The target is a Cyanovirin-N domain-containing protein from Mortierella sp. NVP85.

Target sequence: MSFQLSSTDIHLVDGHILTASCEGGGGWHHATLDLNDFLGNKDGVFDVHSANFSHTAESVSIIVSQDKVTLVASLRKWDGSLNPTQHLDLSKYIVNDSGALRSVVYASPTGSAAALLGRVLRVHDPPSA

Starting nanobody, numbered sequentially along its chain: QVQLVESGGGLVQAEGSLRLSCLVSGDISIFAMMGWYRQAPGKQREFVARIDSDGSTHYADSVRGRFTISKDNSKKTLYLQMGSLQPEDTAVYYCRLIGRGDYWGQGTQVTVSS

A model of the two together, with the target as the first chain:
């Protein structure tokens, strides 16, 4: 998965809204994806089956390259201390779906183990660069 | 300007129940991590229960199965339902919010008589 290879102007808004211009259907589309919908903070470490990471994060940024898009933040631990300089490769979890940014994972409100099968969408990778 | 105000403490007989409330006021998101801690006389403050930003919960072993943490986002209120109370649960109970800052309430006394 490599949404950055078919997207431009990739940046964060308000520290949690991934924003880009994504190719789809013969044109370019403004796309957003709220990372709080599927990213959380588990005791100072990113958790991709969770939610609302930004409410316990500081110094949030992204680093964009052809190989990956890296989310960087300092994350609060439950003891109140700050775990600095945590990294997450967003390119593993986000696809350009015909001009829309979409997560291939999401937090379940229930967290039921019986519902885990099939939760990760397998999306066809975009054409290689 | 963030304030956490606990209520619902009091005196209760062993095996009784109480529900603690923590009202969050000020310009802060209740989607942060929130929890309950307690401090008995002569002891260090200890963890009781936590609800994380994604809604998942975690409990100290001493209270698992007897206490339930929950929150009502529309009321900006955290709850602790305490059942099967024992004298060892006697403590001041504190609400905590961990978000962009680390905030504590003033505490509410829970006393469990034998």
């Amino acid at each position: 998965m490599s949404f950055q290879l078919s997207s431009t102007d990739i940046h964060l808004v308000d520290g949690h809204i991934l924003t880009a211009s994504c190719e789809g259907g013969g044109g370019w589309h403004h796309a957003t994806l709220d990372l709080n919908d599927f990213l959380g903070n588990k005791d100072g470490v990113f958790d991709v089956h969770s939610a609302n990471f930004s409410h316990t994060a500081e110094s949030v940024s992204i680093i964009v390259s052809q190989d990956k898009v890296t989310l960087v933040a300092s994350l609060r631990k439950w003891d109140g201390s700050l775990n600095p300089t945590q990294h997450l490769d967003l390119s593993k979890y986000i696809v350009n779906d015909s001009g829309a940014l979409r997560s291939v994972v999401y937090a379940s409100p229930t967290g039921s183990a019986a519902a885990l099968l099939g939760r990760v969408l397998r999306v066809h990778d975009p054409p290689s660069a | 300007q963030v304030q956490l105000v606990e209520s619902g403490g009091g005196l209760v007989q062993a095996e009784g129940s109480l529900r603690l409330s923590c009202l969050v006021s000020g310009d802060i998101s209740i989607f942060a991590m929130m929890g309950w801690y307690r401090q008995a006389p002569g002891k260090q403050r200890e963890f009781v229960a936590r609800i994380d930003s994604d809604g998942s919960t975690h409990y100290a072993d001493s209270v698992r199965g007897r206490f339930t943490i929950s929150k009502d986002n529309s009321k900006k209120t955290l709850y602790l339902q305490m059942g099967s109370l024992q004298p060892e649960d006697t403590a001041v109970y504190y609400c905590r919010l961990i978000g962009r800052g680390d905030y504590w309430g003033q505490g509410t006394q829970v006393t469990v008589s034998s």

All structures and binding effects described here come from computation rather than measurement.

In the first round, where G99Q is made in CDR3, the binder's predicted affinity drops sharply. G99 only grazes the target's H55, T56 and R76, and with glutamine the model finds no reliable binding arrangement. The loop may need glycine's small size or backbone freedom here.

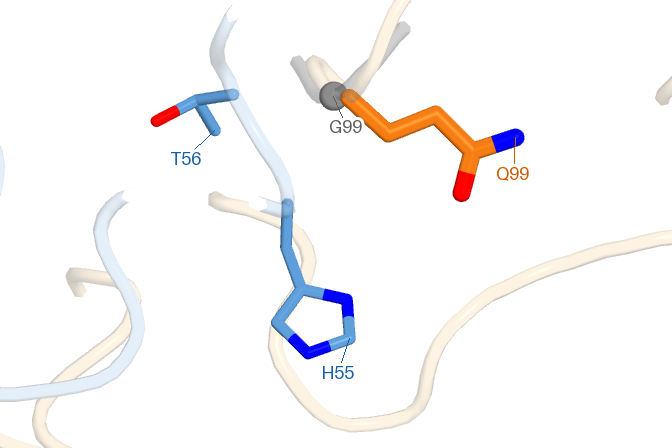
G99Q beside the target's H55 and T56, with the old side chain gray, the new one orange and target residues blue. In every panel, a dashed line is a polar contact in that particular model; a bond that most other predictions lack is treated as absent in the text.

Relative to the parent sequence, D54Y with R100Y makes a far poorer predicted binder. In CDR2, D54 hydrogen-bonds to the target's S50 and rests against S50 and A51, while R100 in CDR3 makes only glancing contacts. The variant has no dependable placement. An aromatic ring may be too bulky for the aspartate's niche, though either mutation could be responsible.

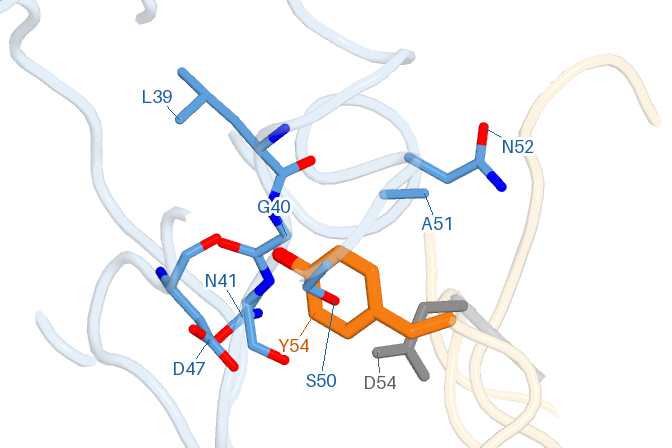
D54Y overlaid on the parent complex, near the target's N41, S50 and A51.

Bearing R50F and S53K in CDR2, the binder is expected to bind much less strongly. R50 lies against the target's W78, and S53 hydrogen-bonds to the backbone of A51 and, through its own backbone, to N52. The model cannot settle on a complex. Lysine plausibly cannot replace a short hydroxyl so close to the target's main chain, but its effect is not isolated.

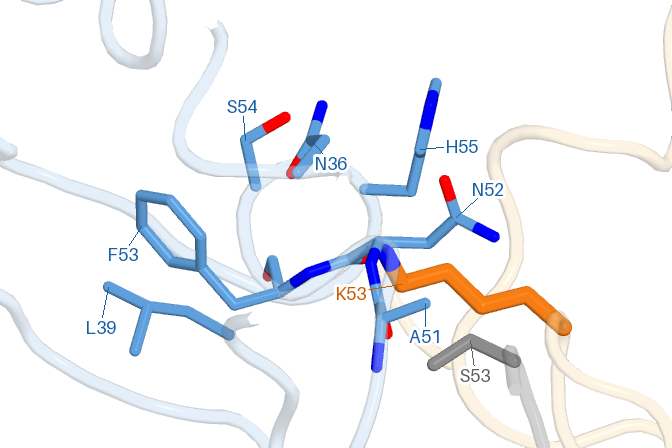
S53K overlaid on the parent complex, near the target's A51, N52 and H55.

F31M with R50E appears, in the model, to impair binding severely. F31 in CDR1 sits against the target's N52 and H55, and no credible complex remains after the change. Arginine can lay its positive group over a tryptophan ring, so glutamate may be a poor partner for the target's W78, although methionine could also contribute.

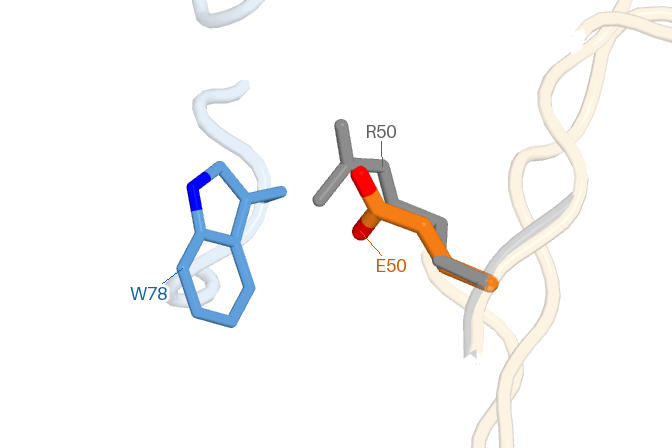
R50E overlaid on the parent complex, beside the target's W78.

It seems that F31Y and M34R, placed together in CDR1, are highly unfavorable to predicted binding. Tyrosine adds a hydroxyl to the ring that meets the target's N52 and H55, while M34 has no lasting contact with the target. The variant's position is unresolved. Residue 34 usually points into a nanobody's core, so a buried charge might disturb the loop's support.

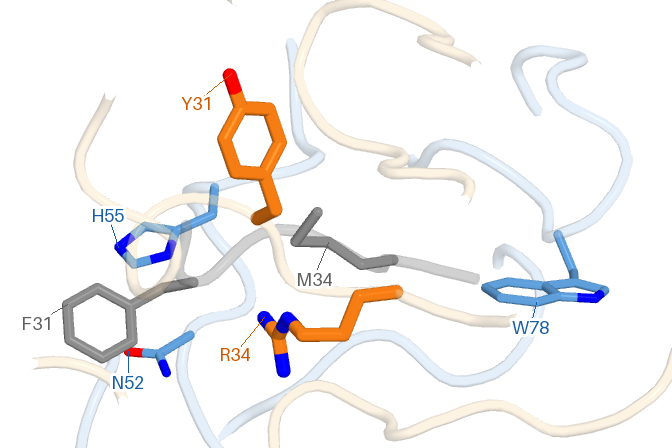
F31Y and M34R, with the target's N52, H55 and W78.

The computed verdict on S53T is improved binding. Threonine keeps serine's hydrogen bond to the backbone of the target's A51 and its backbone hydrogen bond to N52, and now also packs against N52. The added methyl group probably fills a little space while leaving the hydroxyl in place. S53T enters the parent sequence.

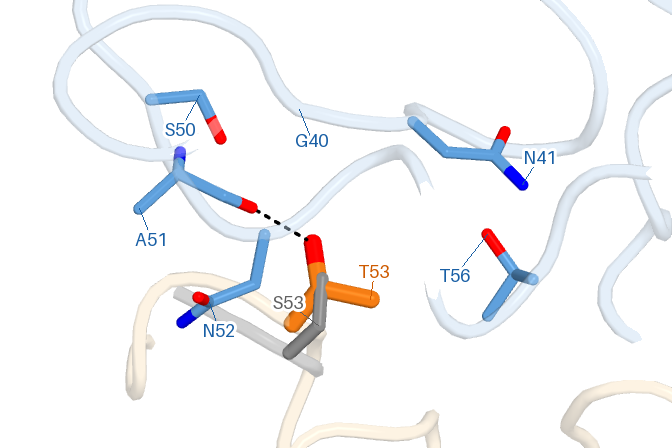
S53T among the target's N41, A51, N52 and T56.

Where A32I is made in CDR1, modelled affinity falls steeply. A32 just brushes H55 and T56 in a helix of the target, and isoleucine leaves the binder without a convincing placement. Light contact need not mean spare room, and a branched side chain may crowd the helix or the binder's own loop.

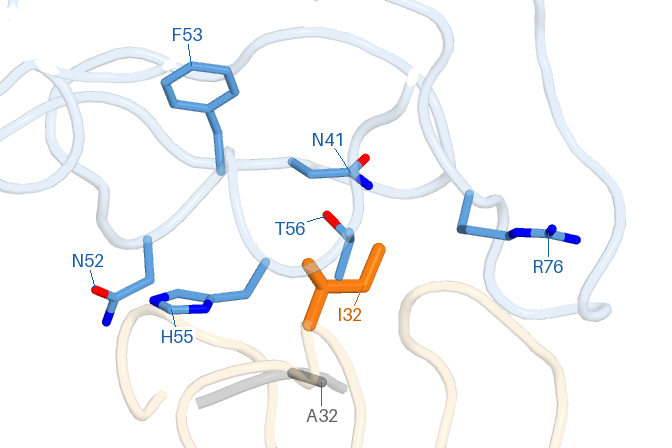
A32I overlaid on the parent complex, near the target's N52, H55 and T56.

Relative to the parent sequence, A32Y with I98S gives a much weaker binder in the prediction. I98 in CDR3 nestles against the target's R76, W78 and G80, and serine offers little of that nonpolar surface. Tyrosine meanwhile enlarges position 32 even more than isoleucine does. Either could explain why no trustworthy complex emerges.

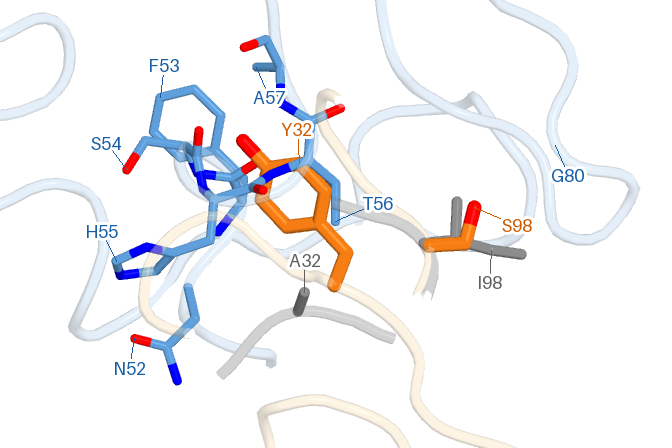
I98S and A32Y overlaid on the parent complex, near the target's H55, T56 and G80.

Bearing R96H and R100T in CDR3, the binder is predicted to hold the target far less strongly. R96 hydrogen-bonds to the backbone of the target's W78 and D79. In the current parent, R100 bonds to the backbone of S54 and uses its own backbone to engage H55 and R76. The variant's binding mode is uncertain, perhaps because the shorter side chains cannot reach the target's main chain.

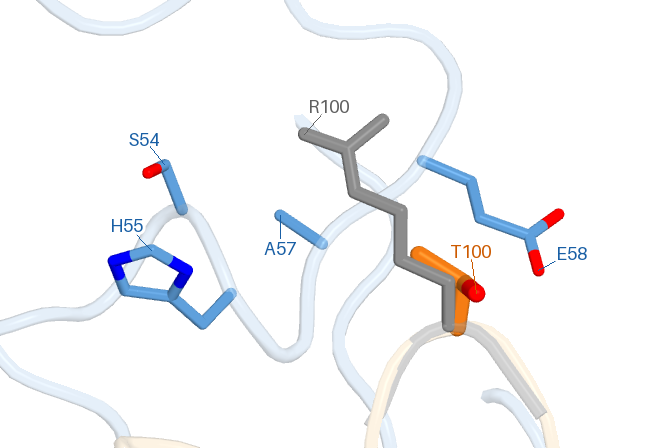
R100T overlaid on the parent complex, near the target's S54, H55, A57 and E58.

F31L with M33I, both in CDR1, appears to improve predicted binding. Leucine retains phenylalanine's contacts with the target's N52 and H55. Isoleucine keeps methionine's contacts with T56 and W78 but gives up R76. Elsewhere, the binder's D52 gains a hydrogen bond to W78, while those from S29 to H55 and from R96 to the W78 backbone disappear. Compact aliphatic side chains may let the loops seat better, though neither mutation can be credited alone. Both join the parent sequence.

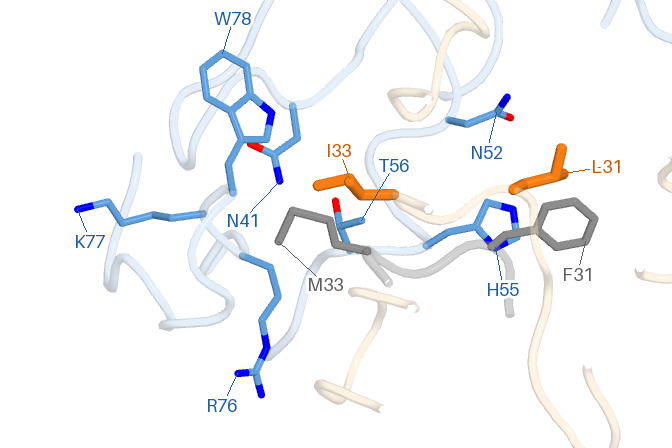
M33I and F31L against the target's N52, H55, T56, R76 and W78.

It seems that D54S, when placed in the parent sequence, is unfavorable to computed binding. By now D54 forms a salt bridge with the target's K42, besides its hydrogen bond to S50 and packing against S50 and A51. Serine keeps only the packing against S50. The binder's D52 also loses its salt bridge to K42 and its bond to W78, and a new hydrogen bond from T53 to the target's N41 backbone does not compensate. The aspartate seems to organize a polar network, and it stays.

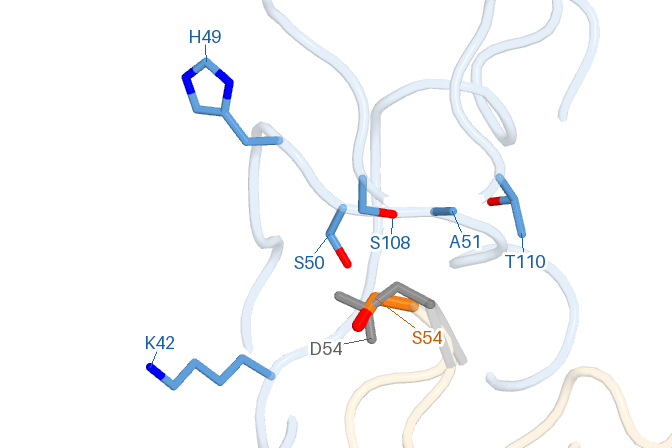
D54S near the target's K42, S50 and A51.

The modelled verdict on D52N with D54G is greatly reduced binding. Both aspartates pair with the target's K42, and D52 also hydrogen-bonds to W78. Without them, the model cannot place the binder with confidence. Removing both charges probably strips the lysine of its partners, although glycine may also loosen CDR2.

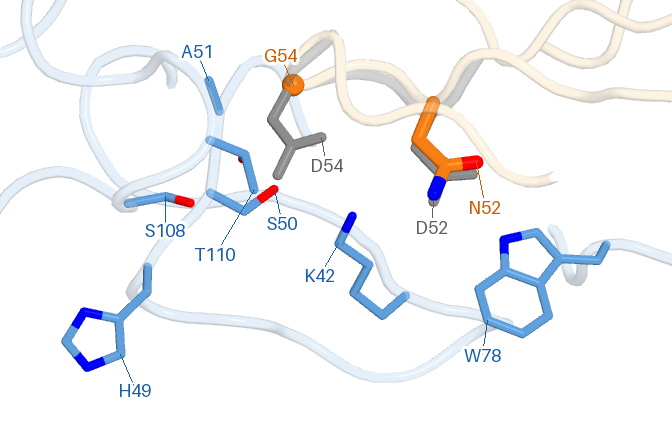
D54G and D52N overlaid on the parent complex, near the target's K42, S50 and W78.

Where S29L and T53K are made together, expected affinity plunges. S29 in CDR1 touches the target's H55, while T53 fits closely against A51 and N52. No well-defined complex results. Lysine at 53 again accompanies a large loss, which suggests a site too tight for it, though it is never tested alone.

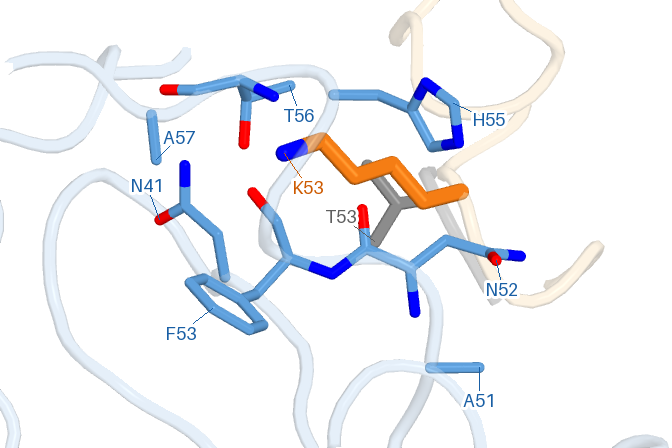
T53K overlaid on the parent complex, near the target's N41, A51 and N52.

Relative to the parent sequence, A32T with I98D makes a far poorer binder in the model. Threonine adds a branch beside the target's H55 and T56, and aspartate puts a charge where isoleucine covers R76, W78 and G80. The variant finds no reliable fit. Even with the target's arginine nearby, this patch may need nonpolar cover, though crowding at 32 is an equally possible cause.

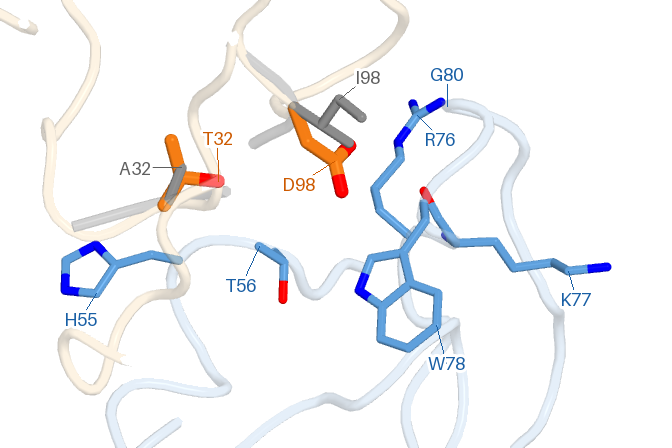
I98D and A32T overlaid on the parent complex, near the target's T56, R76, W78 and G80.

Bearing R96Y and G99L, the binder is computed to bind much less strongly. R96 supplies a hydrogen bond to the backbone of the target's D79, and G99 skims H55, T56 and R76. The model again leaves the complex unresolved. Leucine may meet the same obstacle as glutamine at 99, possibly compounded by the loss of the arginine.

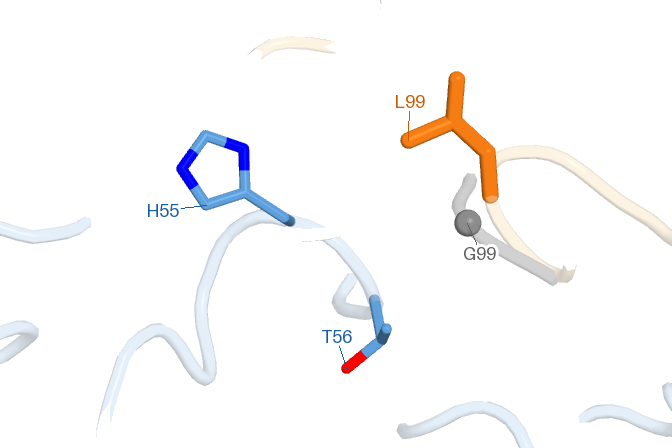
G99L overlaid on the parent complex, beside the target's H55 and T56.

The best design overall carries F31L, M33I and S53T. It is predicted to bind far better than the starting nanobody, with a confidently modelled interface.

Final sequence: QVQLVESGGGLVQAEGSLRLSCLVSGDISILAIMGWYRQAPGKQREFVARIDTDGSTHYADSVRGRFTISKDNSKKTLYLQMGSLQPEDTAVYYCRLIGRGDYWGQGTQVTVSS

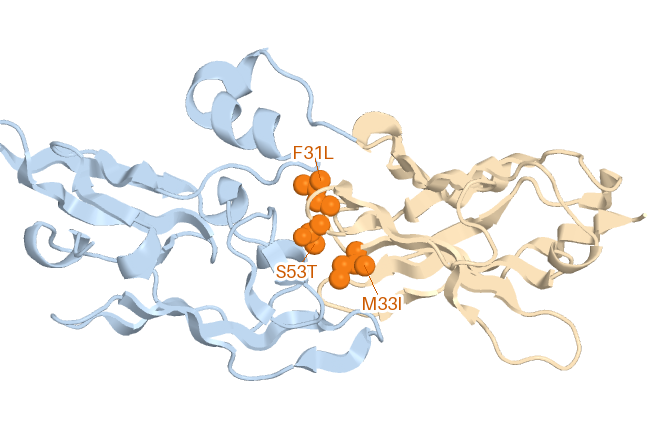
The final complex, with the target pale blue, the binder pale orange and side chains that differ from the start as orange spheres.

The predictions favor a binder that combines compact nonpolar packing with precise polar contacts. Medium-sized aliphatic side chains suit positions 31, 33 and 98: L31 against the target's N52 and H55, I33 against T56 and W78, and I98 against R76, W78 and G80. The target's K42 is best served by the acidic pair D52 and D54, joined by a hydrogen bond from the binder's S56. Position 53 favors threonine, with a hydroxyl for the target's A51 backbone and a methyl for packing.

The favored design also keeps R50 against the target's W78, R96 bonded to the D79 backbone, and the backbone of R100 bonded to H55 and R76, although these arginines are only ever replaced alongside other mutations. The clearest things to avoid are enlarging A32 or G99 and removing the charge at D54. On the less certain evidence of paired mutations, the predictions also disfavor lysine at 53, a polar residue at 98 and a charge at 34.